# Shaping a minibinder interface on Gsl3083

A loop tyrosine, with a phenylalanine close by on either side in the sequence, is the most distinctive residue of the site studied here on Gsl3083, a protein from Gloeobacterales. The binder is a helical protein of 76 residues.

Target sequence: MNQREFQKRLKALSDAQEGKFGYPFVSLRAIGEAFGLNTEQLTRYIEVEREAGRVVMNPIDEKTEENLPATLPALHLNDPDGTVHAYVSLALKP

Starting binder: MSKAEREAITKMHNYFNFIQLVYNESKVEKDPKKKQQYLNLAKLNRELIKETPTEDLDLKEELMEDALELIKKMEQ

Folding the sequences together gives this model.
Amino acid sequence: MNQREFQKRLKALSDAQEGKFGYPFVSLRAIGEAFGLNTEQLTRYIEVEREAGRVVMNPIDEKTEENLPATLPALHLNDPDGTVHAYVSLALKP
Amino acid sequence: MSKAEREAITKMHNYFNFIQLVYNESKVEKDPKKKQQYLNLAKLNRELIKETPTEDLDLKEELMEDALELIKKMEQ
């Protein structure tokens, strides 16, 4: 799957999300499951989208990370300042 | 708007976005133990909104009310 196909499929998945109560964030678990991607593959696609500024990713709180169930896996990504944060979702920029 | 206030607003939205996320995950989860874990995390993040100092009290109240509505649905 190339990066353009990833973007198209991600938009379709995002459009299916319930957004009435806020922002249309998609879980990284749902993306990995729907696309048949493991964590390593998913990380590479997501890093390209974040570098390009096409997605918003918000780190989870430290207390939240400590209590995260294994079935909702987090990706640990380097921010530009060298800090590593945990992420469980992303939103497409309009 | 100050940098500290922009960060506070961003944090409150992040906590709320996480509540929305686990609400959606809970709807497709069949294991009651995992559903309870999602509920506990939703409540934790609502407390994090409450604890965030901000000048925008209207936003905080809106997010707190919307979060409570999601939590009530998760308890059903």

Nothing here is measured: the structures are computed, and the effect of each replacement is inferred from a prediction of the interface. Every mutant is made from the best design so far, called the incumbent, and compared with it.

The binder's first helix runs past target Y23, F25, S27, R29 and V88. Its second helix lies along the target stretch from D61 to L72.

## The edges near target Y23 and D61

The predicted affinity of Q20E/L48Y comes out behind that of the starting design. Binder Q20 grazes target Y23, whereas the glutamate grazes G19 and K20. At binder position 48, leucine rests against target D61, while the larger tyrosine lies on K63. Binder F18 also loses target I60, so the cost may extend beyond either replaced residue.

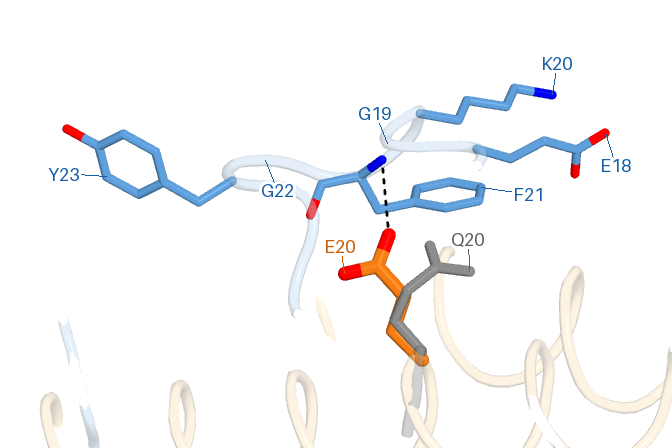
Q20E near target G19, K20 and Y23, with the old side chain gray, the new one orange and target residues blue. These views use one predicted model apiece and draw its polar contacts as dashes; a bond that most other predictions lack is treated as absent in the text.

Q20L/L48R is likely a poorer binder than the incumbent. The leucine at position 20 settles against target F21. The arginine forms a salt bridge with target D61, but also brings its positive charge close to target K63, which may offset the attraction.

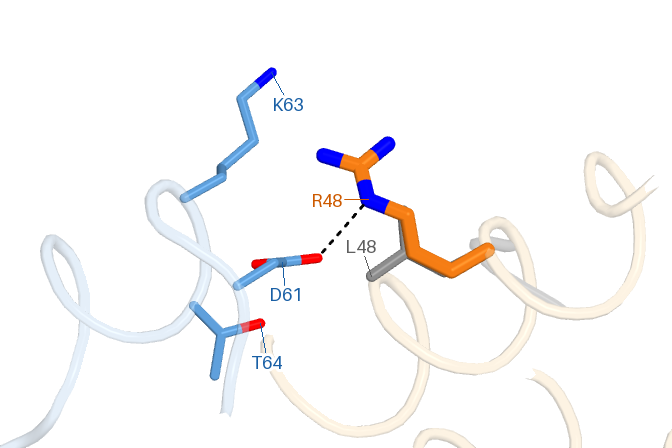
L48R beside target D61, K63 and T64.

F16Y/N45M is probably neutral for binding, and the incumbent stays. Binder F16 has no steady partner, and tyrosine only brushes target K20. Methionine exchanges the hydrogen bond from binder N45 to target T64 for packing on the same residue, suggesting that this bond can be replaced.

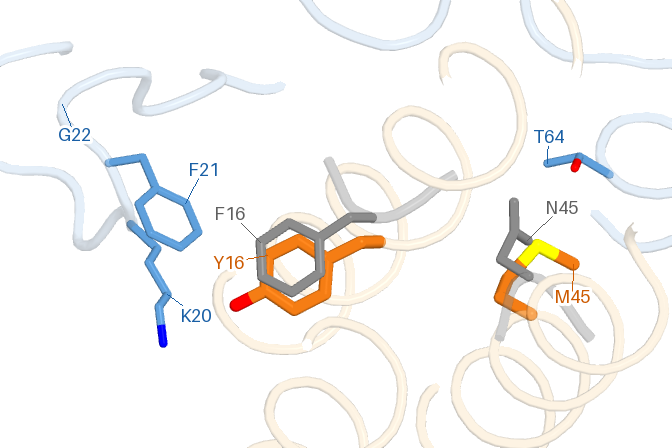
N45M and F16Y with target T64, K20 and F21.

The prediction for K27N/L48R is a weaker interface. Neither side chain at binder position 27 engages the target, while R48 again pairs with target D61 and crowds the like charge of K63. Both arginine mutants also lose the contact between binder Y15 and target D61. The repetition implicates L48R, although it is never tested alone.

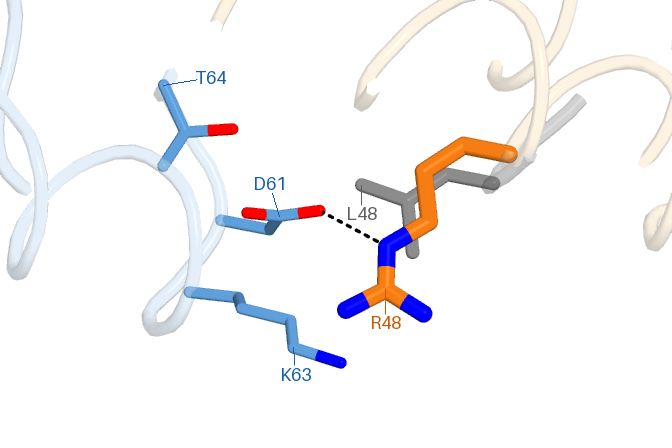
L48R among target D61, K63 and T64.

## The hydrophobic patch around target L68

F18W/K73M is expected to bind less tightly than the incumbent. Binder F18 sits among target I60, T64, L68 and V88, a largely nonpolar surface suited to an aromatic ring. Tryptophan keeps these partners and reaches target L72, while position 73 stays clear of the target. Binder L48 loses target D61, perhaps because the larger ring shifts the fit, but the contacts offer no firm explanation.

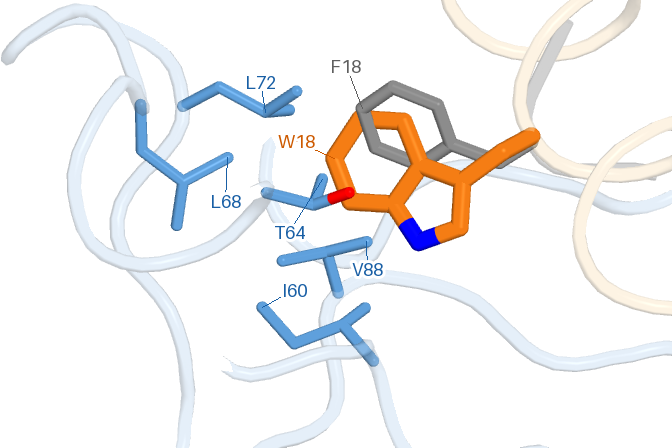
F18W with target I60, T64, L68, L72 and V88.

After F18L/Q20A, the modelled binder holds the target more loosely. Of the phenylalanine's partners, leucine retains only target T64, and alanine gives up the light touch on target Y23. The smaller side chain at position 18 appears unable to span the patch.

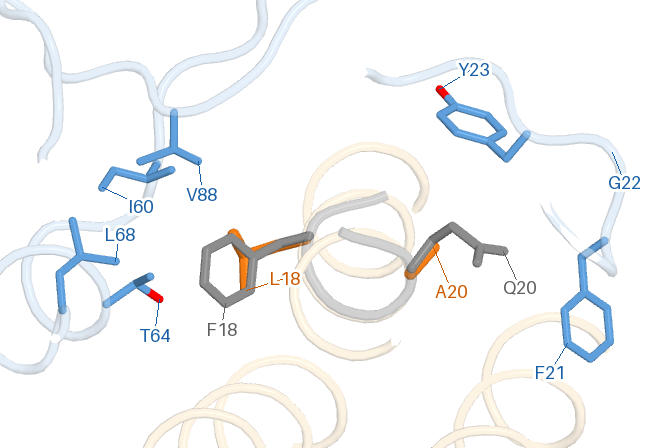
F18L and Q20A with target I60, T64, L68, V88 and Y23.

The computed affinity of F18L/N24E also falls behind the incumbent's. Binder position 24 has no steady contact as asparagine or glutamate, and L18 again reaches only target T64. The same loss alongside a different second replacement supports the inference that the ring matters.

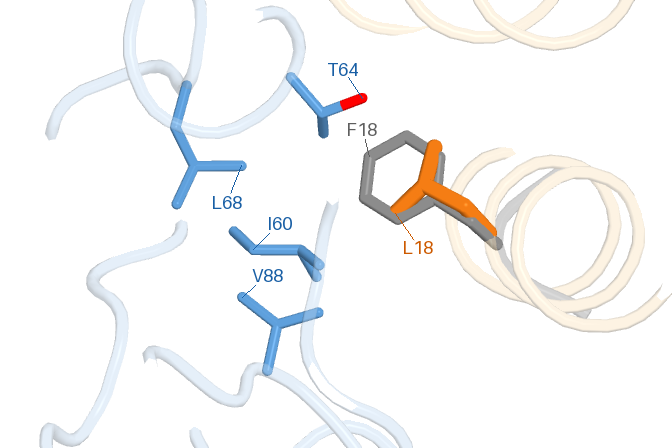
F18L facing target I60, T64, L68 and V88.

## The first helix and its neighbors, from target Y23 to L72

N24Q/V28I is likely a better binder, and it becomes the incumbent. Neither original residue makes a steady contact. Glutamine, a methylene longer than asparagine, lies against the rings of target F21 and Y23, while isoleucine just reaches target R29. Binder N17 also gains a hydrogen bond to target Y23. Closer engagement of the aromatic residues is a plausible cause, though the two replacements are not separated.

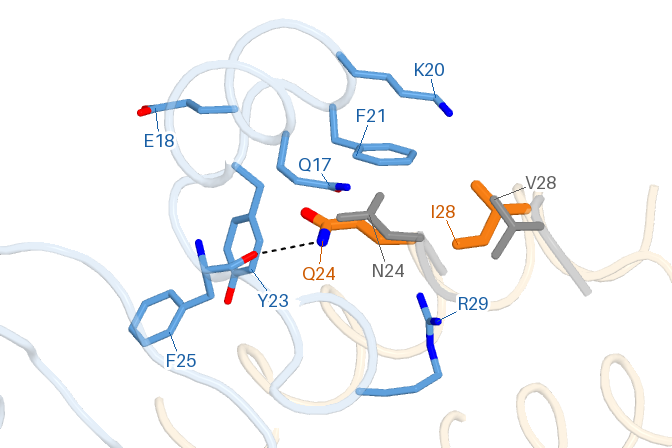
N24Q and V28I with target F21, Y23, F25 and R29.

V22I/E25V is probably a much worse binder. Position 22 skims target L72 before and after. Binder E25, however, makes a salt bridge with target R29, hydrogen-bonds to S27 and packs on L72, whereas valine keeps only a faint touch on L72. Removing a carboxylate so well matched to its neighbors is the likeliest cause.

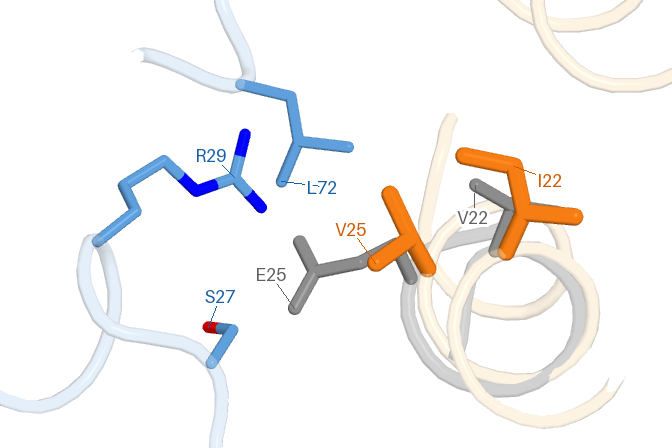
E25V and V22I near target S27, R29 and L72.

According to the model, N14T/Y38W greatly weakens the interface. Threonine keeps the packing of binder N14 on target N58 and adds a hydrogen bond. Tryptophan still covers target P69 and L72, but lacks the hydroxyl with which binder Y38 bonds to T71. Binder N17 also loses its hydrogen bonds to target Y23, so the damage may be spread across both helices.

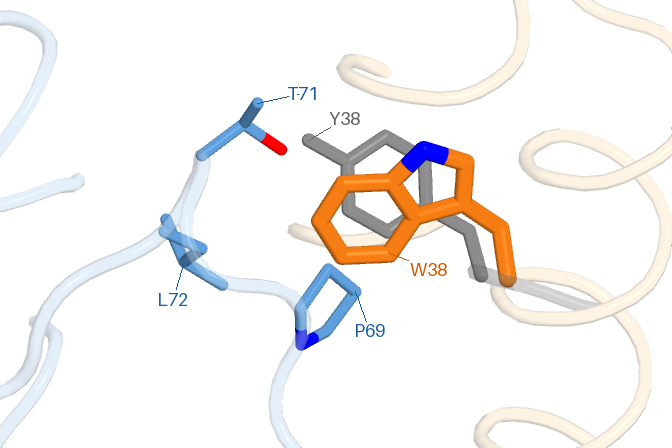
Y38W beside target P69, T71 and L72.

N17R/L21Q is predicted to bind less tightly than the incumbent. Arginine lies across target Y23 and F25 but forfeits the asparagine's hydrogen bonds to Y23. Binder L21 packs on target S27, V88 and S89; glutamine loses S89 while bonding to S27 and the backbone of V88. Those new bonds may not repay the cost of shielding an amide from water.

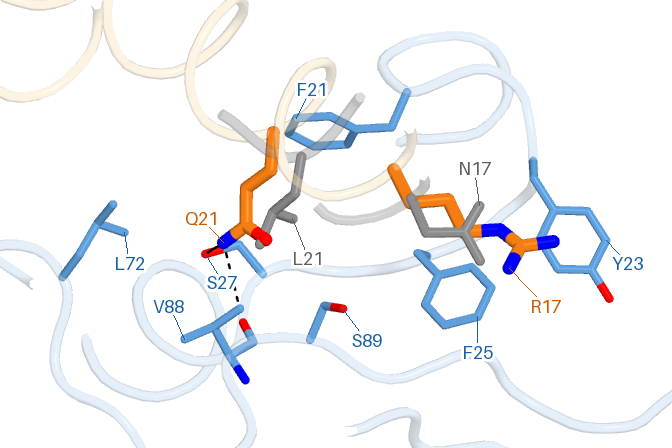
L21Q and N17R with target Y23, F25, S27, V88 and S89.

## The second helix along target D61 to L72

With K34I/E47Q, the modelled binder grips the target far more tightly, and this mutant becomes the incumbent, retaining N24Q/V28I. Isoleucine rests on target T71 as lysine did, position 47 has no steady contact either way, and binder N17 gains packing on target F25. These small differences do not explain so large a gain. A compact nonpolar side chain may suit the threonine's methyl group, but neither replacement can be credited alone.

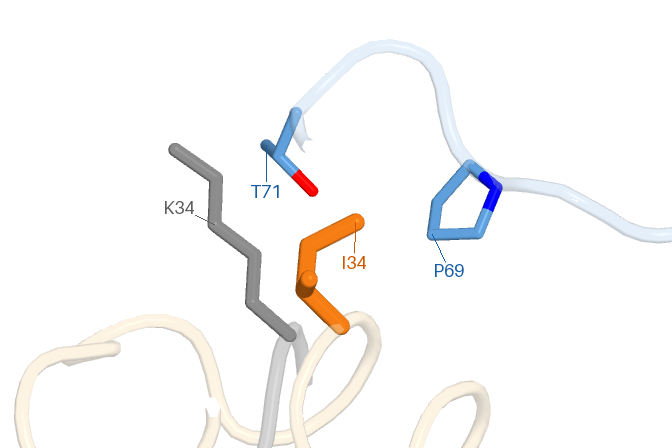
K34I near target P69 and T71.

The predicted affinity of N17S/L41M comes out far behind. Serine preserves the hydrogen bonding to target Y23 but loses the asparagine's packing on Y23 and F25. Methionine keeps the partners of binder L41, target T64, N67 and L68, and adds P69. The lost aromatic packing may be responsible, or the flexible methionine may fit less snugly.

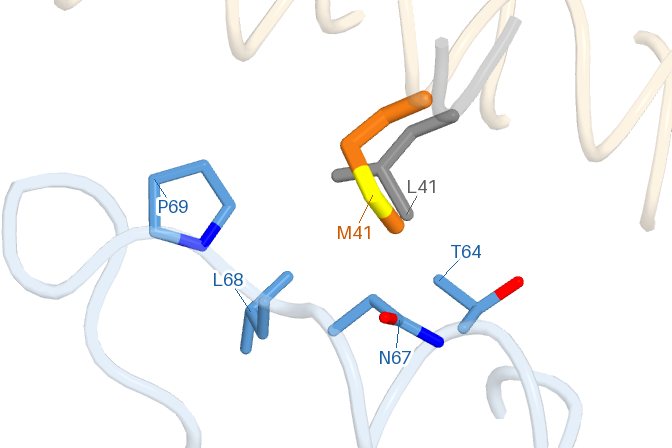
L41M against target T64, N67, L68 and P69.

Q24M/L41Y is likely a far poorer binder than the incumbent. Methionine keeps target F21 and Y23 and adds Q17. Tyrosine retains the leucine's partners, reaches target P69 and bonds to the backbone of T64. Binder F18, however, loses target T64 and L68, suggesting that the bulky newcomer displaces it from the patch.

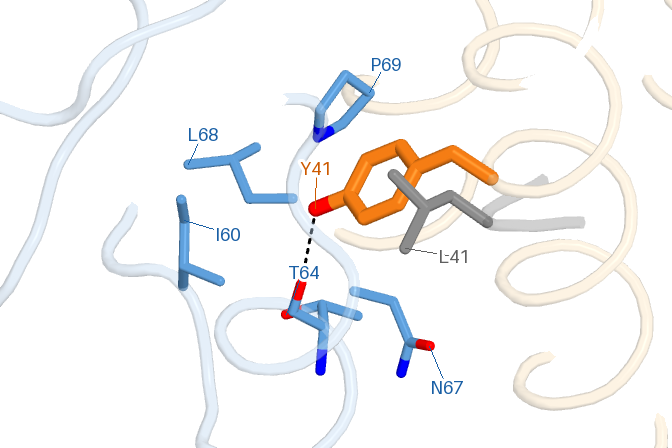
L41Y with target I60, T64, N67, L68 and P69.

I34L/Y38T probably binds much worse. Leucine loses the isoleucine's contact with target T71. Threonine is too short to reproduce the tyrosine's hydrogen bond to T71 or its packing on L72, and only grazes P69. Target T71 thus loses both binder partners, a plausible reason for the decline.

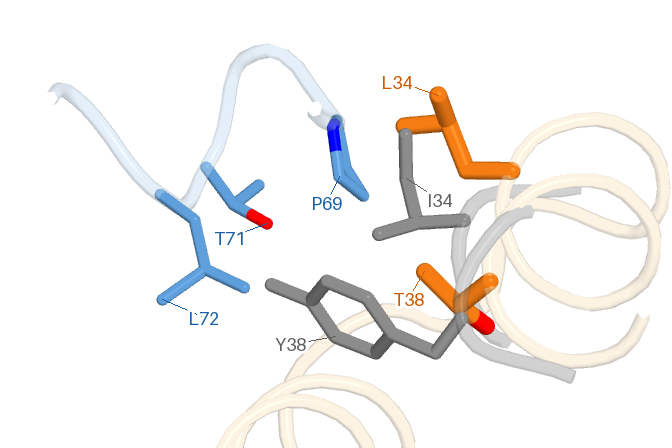
Y38T and I34L near target P69, T71 and L72.

The model has L44D/L48V weakening the interface. Aspartate turns the packing of binder L44 on target K63 into a salt bridge, while the shorter valine no longer reaches target D61. An ion pair at this edge, probably competing with water, seems not to make up for the lost leucine contacts.

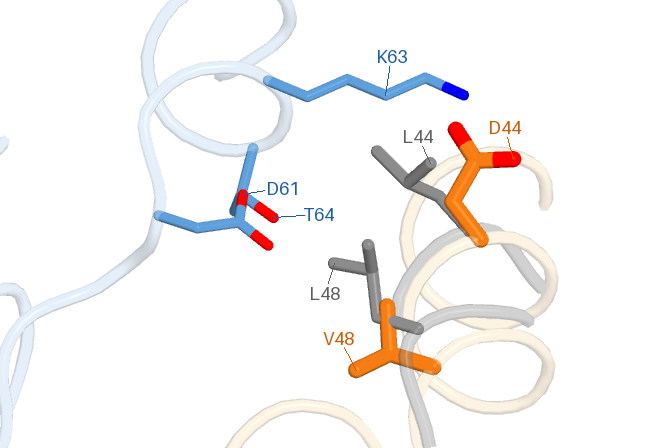
L44D and L48V beside target D61, K63 and T64.

F18V/L41G is expected to bind far less tightly than the incumbent. Valine keeps only target T64, and glycine abandons target T64, N67 and L68. Together they uncover much of the hydrophobic patch, and glycine may also destabilize the second helix.

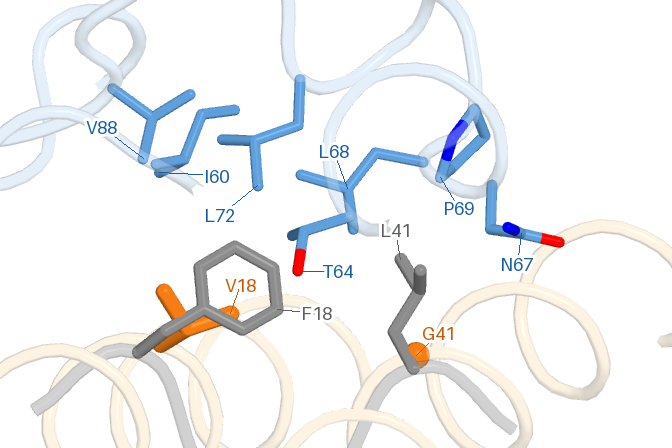
F18V and L41G with target I60, T64, N67, L68, L72 and V88.

## What the target asks of a binder

The best design overall carries N24Q/V28I/K34I/E47Q. It is predicted to bind far better than the starting design, with a confidently modelled interface.

Final binder: MSKAEREAITKMHNYFNFIQLVYQESKIEKDPKIKQQYLNLAKLNRQLIKETPTEDLDLKEELMEDALELIKKMEQ

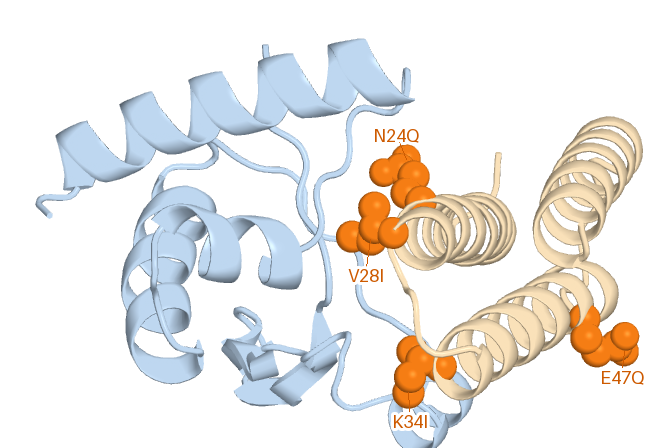
The final complex, with the target pale blue, the binder pale orange and side chains that differ from the start shown as orange spheres.

Because replacements come in pairs, preferences at single positions remain inferences. At the center, the predictions favor phenylalanine at binder position 18 and leucines at 21 and 41, covering the surface around target T64, L68 and V88. Fit appears to matter more than bulk, since mutants with either larger or smaller residues at 18 or 41 fall behind.

Around this core, they favor binder E25 for its pairing with target R29 and S27, and the amides of binder N17 and Q24 against the aromatic stretch around target Y23. Target T71 seems best served by a tyrosine hydroxyl at binder position 38 and an isoleucine at 34. Binder I28 and Q47 accompany the gains without a demonstrated role, while position 45 appears to tolerate polar or nonpolar contact with target T64.

Near target D61 and K63, the predictions favor leucines at binder positions 44 and 48 over the charged alternatives tried. They argue against a positive charge beside target K63, against removing the carboxylate facing target R29, and against new polar contacts bought at the expense of existing packing.